Engineer: The binder covers a surface of strands and loops, rich in tyrosines and charged side chains, on a DUF4177 domain-containing protein from Spartinivicinus.

The target sequence is: MHKIVYTSIKTITVLLLFITPFAQAHDSVQELAYCEAEPDGRNPDCYNISDRRRINSNLRDMLDDGWQLTSVVANSTTGLNYFYFTRLRE

The starting nanobody, our template, is: EVQLVESGGGLVQPGGSLRLSCAASGRYFGKYSLGWFRQAPGKGRELVASIRGFSGYQYYPDSVEGRFTISRDNAKRMVYLQMNSLRAEDTAVYYCAARDGHFHPLPDFYWGQGTQVTVSS

In silico complex, binder last:
Amino acid sequence: MHKIVYTSIKTITVLLLFITPFAQAHDSVQELAYCEAEPDGRNPDCYNISDRRRINSNLRDMLDDGWQLTSVVANSTTGLNYFYFTRLRE
Amino acid sequence: EVQLVESGGGLVQPGGSLRLSCAASGRYFGKYSLGWFRQAPGKGRELVASIRGFSGYQYYPDSVEGRFTISRDNAKRMVYLQMNSLRAEDTAVYYCAARDGHFHPLPDFYWGQGTQVTVSS
Repeated sequence: MHKIVYTSIKTITVLLLFITPFAQAHDSVQELAYCEAEPDGRNPDCYNISDRRRINSNLRDMLDDGWQLTSVVANSTTGLNYFYFTRLRE
Repeated sequence: EVQLVESGGGLVQPGGSLRLSCAASGRYFGKYSLGWFRQAPGKGRELVASIRGFSGYQYYPDSVEGRFTISRDNAKRMVYLQMNSLRAEDTAVYYCAARDGHFHPLPDFYWGQGTQVTVSS
């Protein structure tokens, strides 16, 4: 009785994990954005790369809106930095 | 898509002032972030002033802060650089530049052809 119930629970859990995460990842769309800002992140000017719209936001609000910082790249010509973000959307 | 033409360069004595002008052609001038860059012989281009299209935020490196002022006139499609308290090390070719952040990650600005500024006795 315990073996059958445990096997059924494990099988359902494993099936839900394989179906749910895979289906969720398949339907998710990754968005890309960047902000140009001073090296310490002040005075950002941000753009959604995926839809070419300006984001009227700061770096904190980007994180609060579900964006994840993926890289920071210095622009030696301007002395400003690019802060790149990704976000998954349904 | 945007064309830029600088003017107002010349020879000036140390401590003097000079005002550079840049005329822009093309549509949607107001969306561009605009800047002035300079290049001394044997050196790379460096930013000396920028002004953002949407916020109007102005940025200056320490080397020119307090001496240089960028401004823009969207109705006339002009950008200006007021340079005060000029020093010999300010001698360079000055370039007007424009960028539309909506199309990043393009690394390049649209550039003018440059105007020579020479600070010498």

Analyst: Every structure and outcome here is a computed prediction, with nothing measured at the bench.

Engineer: The first trial changes the binder by Phe54Pro in CDR2 and His102Phe, His104Pro and Leu106Glu in CDR3. What do the old residues touch?

Analyst: Phe54 meets target Arg54, His102 meets target Tyr47 and Arg53, and His104 lies against target Tyr34, Tyr82 and Tyr84, hydrogen-bonding to the last. Leu106 has no lasting contact. Computed binding goes down sharply. The variant cannot be placed reliably, and no single substitution can be blamed.

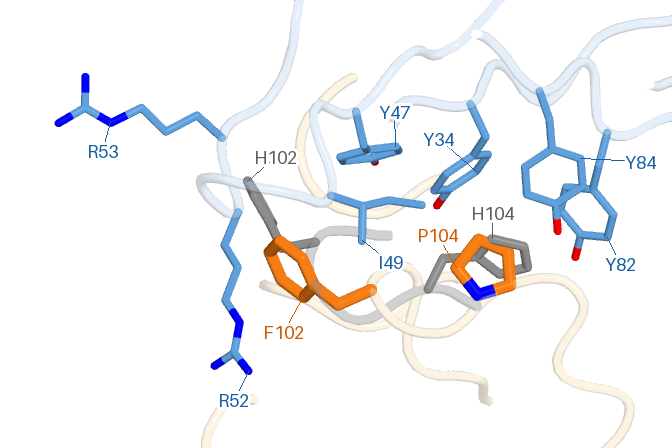
His104Pro and His102Phe near target Tyr34, Tyr47 and Tyr84, with old side chains gray, new ones orange and target residues blue. Dashes in these pictures mark polar contacts in a single prediction; the text goes by what most predictions agree on, which may be fewer bonds.

Engineer: What about Phe54Ala with His102Lys?

Analyst: These remove the rings lying against target Arg54, Tyr47 and Arg53. The modelled interface deteriorates badly, leaving no dependable pose. Flat rings may suit those arginine and tyrosine faces better.

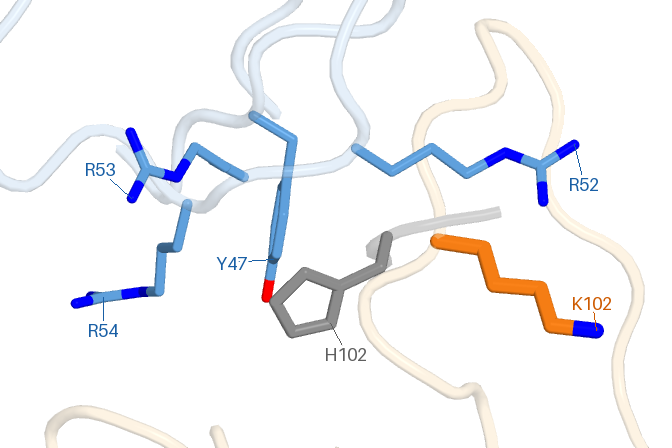
His102Lys overlaid on the template's pose, near target Tyr47 and Arg53.

Engineer: And Tyr57Ser, Phe103Asp, His104Pro and Phe109Ala?

Analyst: Tyr57 hydrogen-bonds to target Glu38 and Asn43, while Phe103, His104 and Phe109 touch the target's Arg52, tyrosine cluster and Thr78, respectively. The set is predicted to be very damaging. Its contacts are uncertain, but losing so many rings plausibly costs packing.

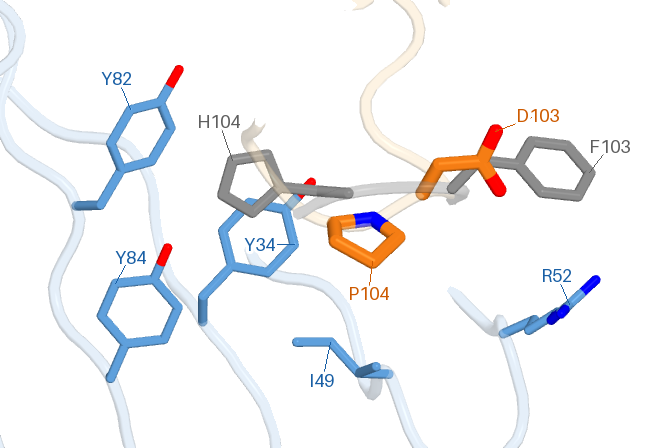
His104Pro and Phe103Asp near target Tyr34, Arg52 and Tyr84.

Engineer: How does Phe54Ala fare with Leu106Gly?

Analyst: Of these, only Phe54 has a steady partner, target Arg54. The pair greatly underperforms in silico, with no clear placement. Lost packing or a looser CDR3 could be responsible.

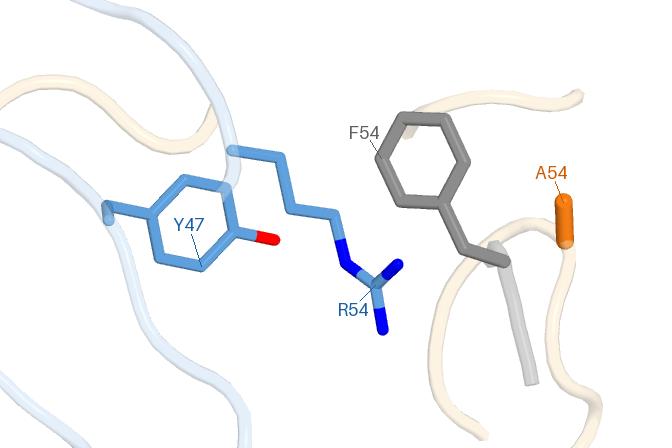
Phe54Ala overlaid on the template's pose, near target Tyr47 and Arg54.

Engineer: What does Arg99Leu do alone?

Analyst: Arg99 in CDR3 forms a salt bridge with target Glu36 and a hydrogen bond to target Tyr82. Replacing it is predicted to be very harmful. The new arrangement is unresolved, but leucine's side chain can make neither bond, which probably explains the loss.

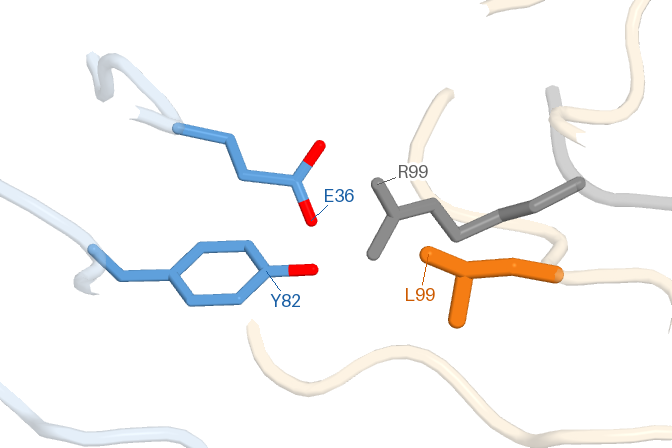
Arg99Leu beside target Glu36 and Tyr82.

Engineer: And Leu106Gly by itself?

Analyst: Leu106 makes no consistent contact with the target. Computed binding goes down steeply, and the pose becomes unreliable. The contacts don't explain this; glycine may make this version of CDR3 too flexible.

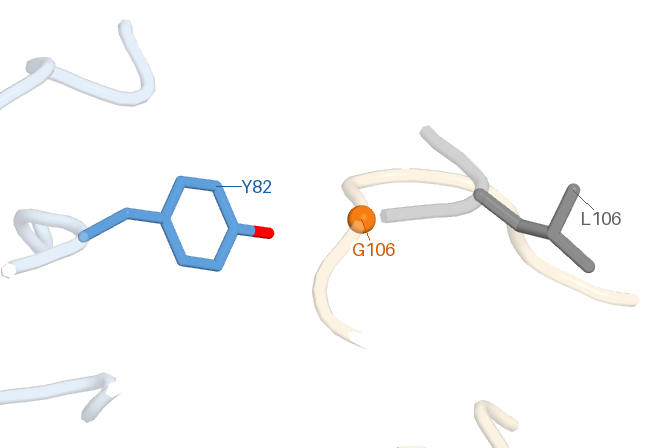
Leu106Gly overlaid on the template's pose, near target Tyr82.

Engineer: What happens with Tyr59Gly and Phe103Tyr?

Analyst: Tyr59 in CDR2 rests against target Glu38 and Leu80, and Phe103 against target Arg52. The modelled interface deteriorates severely, with no trustworthy contacts. Deleting a ring is more drastic than adding a hydroxyl, but the effects aren't separated.

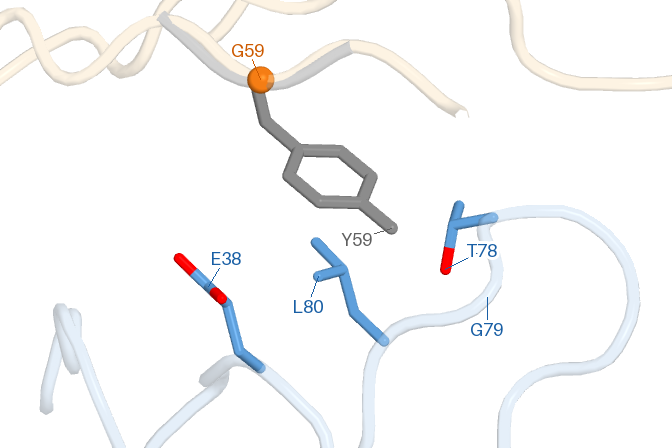
Tyr59Gly overlaid on the template's pose, near target Glu38 and Leu80.

Engineer: What about His102Lys alone?

Analyst: His102 sits against target Tyr47 and Arg53. Lysine is predicted to be highly damaging. Its position is uncertain, though a flexible, positive side chain seems a poor match for a patch lined with arginines.

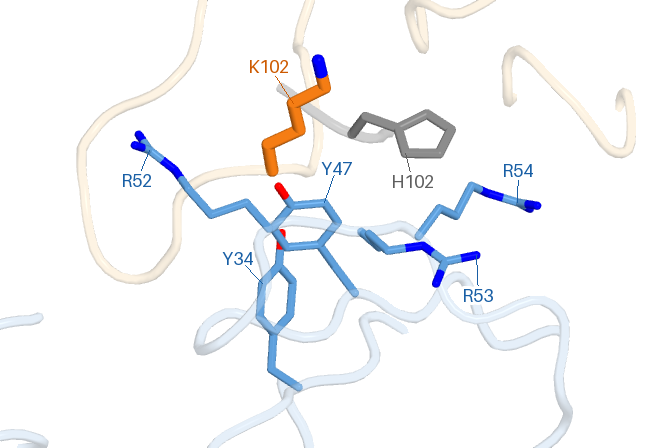
His102Lys near target Tyr47, Arg52, Arg53 and Arg54.

Engineer: And Pro105Gln?

Analyst: This CDR3 proline has no regular partner on the target. The variant underperforms heavily in silico and finds no convincing pose. Contacts offer no explanation, but proline's restricted backbone may help shape the loop.

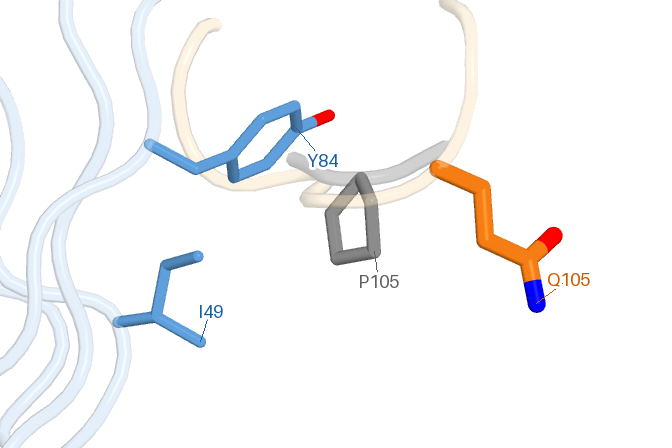
Pro105Gln near target Ile49 and Tyr84.

Engineer: Next come Arg52Tyr and Gly101Ser. What is there to begin with?

Analyst: The binder's Arg52, in CDR2, forms a salt bridge with target Glu36, hydrogen-bonds to the backbone of target Glu36 and Asn43, and touches target Asp45. Gly101 has a backbone hydrogen bond to target Tyr34. Computed binding goes down a long way, with no settled placement. Losing a positive charge at this acidic patch is a plausible cause, though serine may contribute.

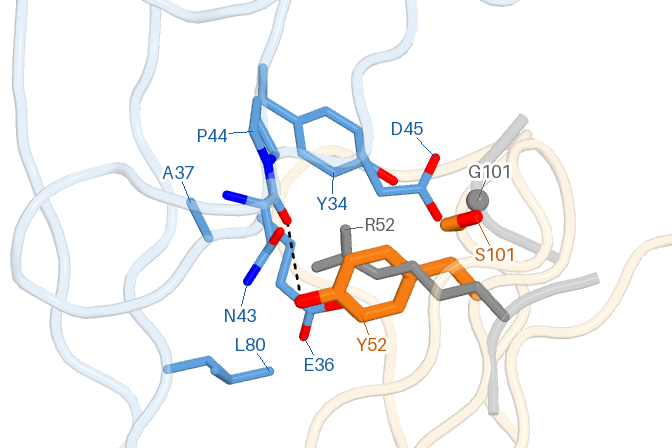
Arg52Tyr and Gly101Ser near target Tyr34, Glu36, Asn43 and Asp45.

Engineer: How about Tyr59Trp with Gly101Leu?

Analyst: Tyr59 contacts target Glu38 and Leu80, and Gly101 bonds to target Tyr34. Enlarging both is predicted to be very harmful. Either could crowd the interface, but the pose is too doubtful to tell.

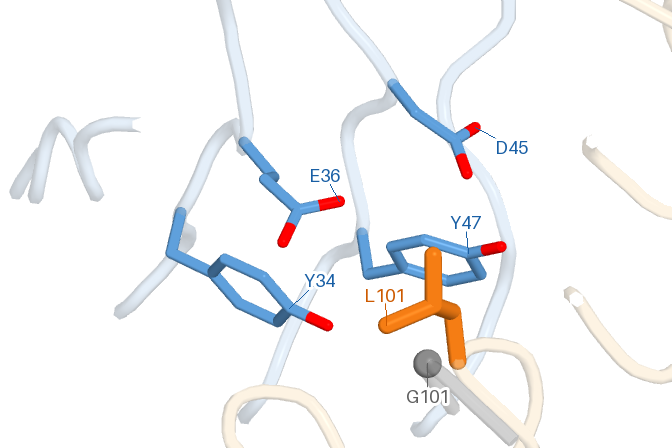
Gly101Leu overlaid on the template's pose, near target Tyr34 and Tyr47.

Engineer: And Phe54Ala, Gly101Pro, His102Leu and His104Pro?

Analyst: The old residues reach the target's Arg53, Arg54 and tyrosines, including Tyr34 and Tyr47. The modelled interface plainly deteriorates. No new contacts can be trusted; losing the rings at binder positions 54 and 102 may be part of the cost.

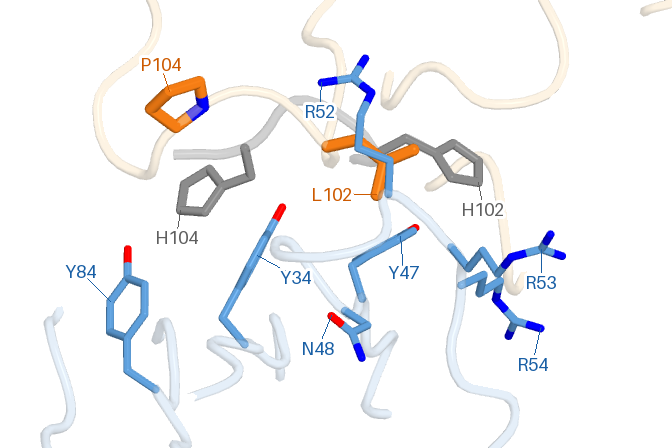
His102Leu and His104Pro near target Tyr34, Tyr47, Arg53 and Tyr84.

Engineer: What of Tyr59Ile, Arg99Tyr, Gly101Ser and Phe103Asn?

Analyst: In that order, the old residues' partners include target Leu80, Glu36, Tyr34 and Arg52. This combination underperforms in silico, and its placement is unclear. The missing salt bridge and reduced aromatic packing are both possible reasons.

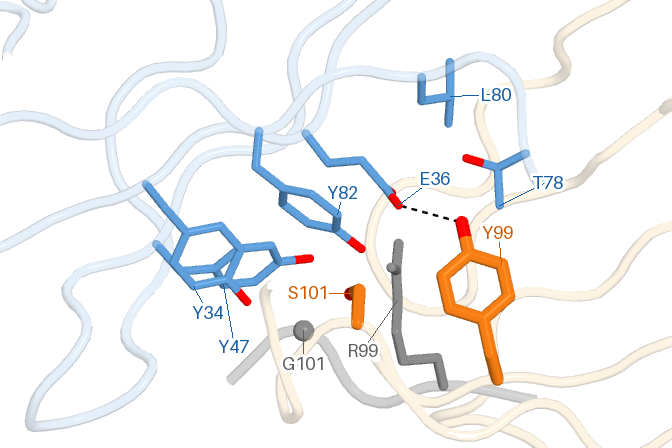
Arg99Tyr and Gly101Ser near target Tyr34, Glu36 and Tyr82.

Engineer: How about Lys31Ser, Gly101Pro, His104Pro and Leu106Gly?

Analyst: Lys31 in CDR1 and Leu106 lack steady partners, Gly101 bonds to target Tyr34, and His104 occupies the tyrosine cluster. Computed binding goes up, and this becomes the template.

Pro101 keeps the backbone hydrogen bond and adds packing against target Tyr47. Pro104 touches target Tyr34, Ile49 and Tyr84, giving up histidine's hydrogen bond. Binder Phe54 now reaches target Tyr47, Pro105 reaches target Tyr82, and Phe103 gains a backbone hydrogen bond to target Tyr34.

The prolines may set CDR3 in a shape that fits the tyrosines and accommodates Leu106Gly, which is predicted to be harmful alone. Both also appear in an unfavorable combination, so the credit belongs to the whole set.

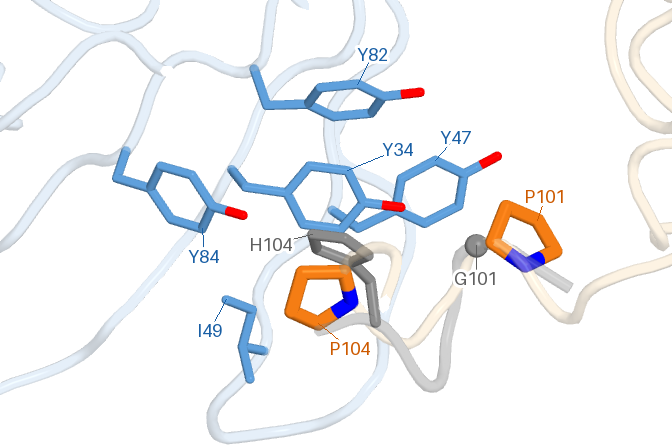
His104Pro and Gly101Pro near target Tyr34, Tyr47, Ile49 and Tyr84.

Engineer: On that template, what do Ser33Asn and Phe54Tyr do?

Analyst: Ser33 in CDR1 has no persistent contact, and Phe54 lies against target Tyr47 and Arg54. The pair is predicted to be advantageous, and both are carried forward. Asn33 only grazes target Glu36, Tyr54 keeps the same partners, and binder Phe37 picks up contact with target Thr78. Tyrosine preserves the ring while adding polarity, which may suit this site, but the contacts don't establish which substitution matters.

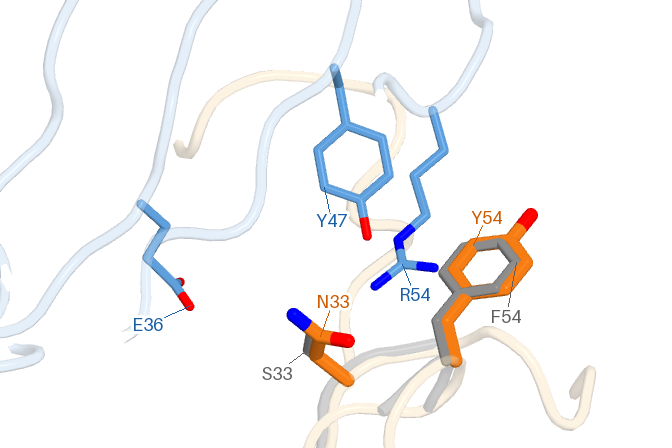
Phe54Tyr and Ser33Asn near target Glu36, Tyr47 and Arg54.

Engineer: And Phe103Asp alone?

Analyst: Phe103 leans on target Arg52 and has that backbone bond to target Tyr34. The modelled interface improves, so the aspartate stays. Asp103 trades those contacts for a salt bridge with target Arg52, and binder Asp100 gains one too. Pro105 takes over from Pro104 against target Tyr34 and Tyr84, while binder Arg99 loses its salt bridge to target Glu36.

Charge pairing at target Arg52 apparently outweighs the losses. The earlier set containing Phe103Asp probably suffers from its other substitutions or its different CDR3.

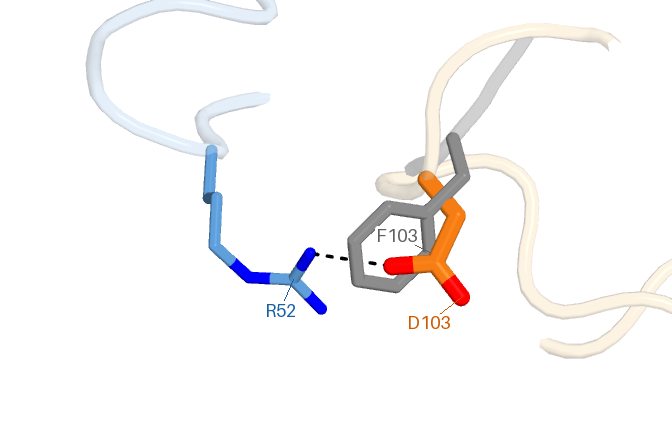
Phe103Asp beside target Arg52.

Engineer: Which design is best overall?

Analyst: The one carrying Lys31Ser, Ser33Asn, Phe54Tyr, Gly101Pro, Phe103Asp, His104Pro and Leu106Gly. It far outperforms the start in silico, with moderate confidence in the predicted interface.

Its sequence is: EVQLVESGGGLVQPGGSLRLSCAASGRYFGSYNLGWFRQAPGKGRELVASIRGYSGYQYYPDSVEGRFTISRDNAKRMVYLQMNSLRAEDTAVYYCAARDPHDPPGPDFYWGQGTQVTVSS

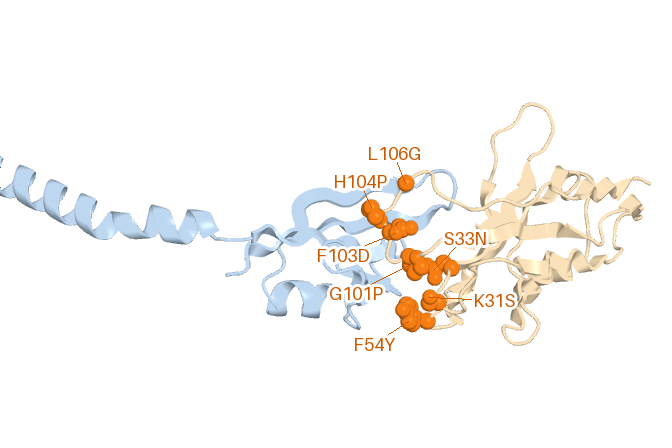
The whole final complex, with the target pale blue, the binder pale orange and side chains that differ from the start as orange spheres.

Engineer: So what does this target want from a binder?

Analyst: The predictions favor matched charges: arginine at binder position 52 for target Glu36, and aspartates at 100 and 103 for target Arg52. They favor rings at 54 and 102 against target Tyr47, and prolines at 101, 104 and 105 along the target's tyrosines and Ile49.

The best model also keeps Arg99, now hydrogen-bonded to target Tyr34, Tyr57 at target Glu38 and Asn43, and Tyr59 on target Leu80. Framework Phe37 and Leu47, never varied, cover target Thr77 and Thr78.

Judged on the starting template, the predictions argue against lysine at 102, leucine at 99, glutamine at 105, glycine at 106 on its own, and stripping several interface rings at once.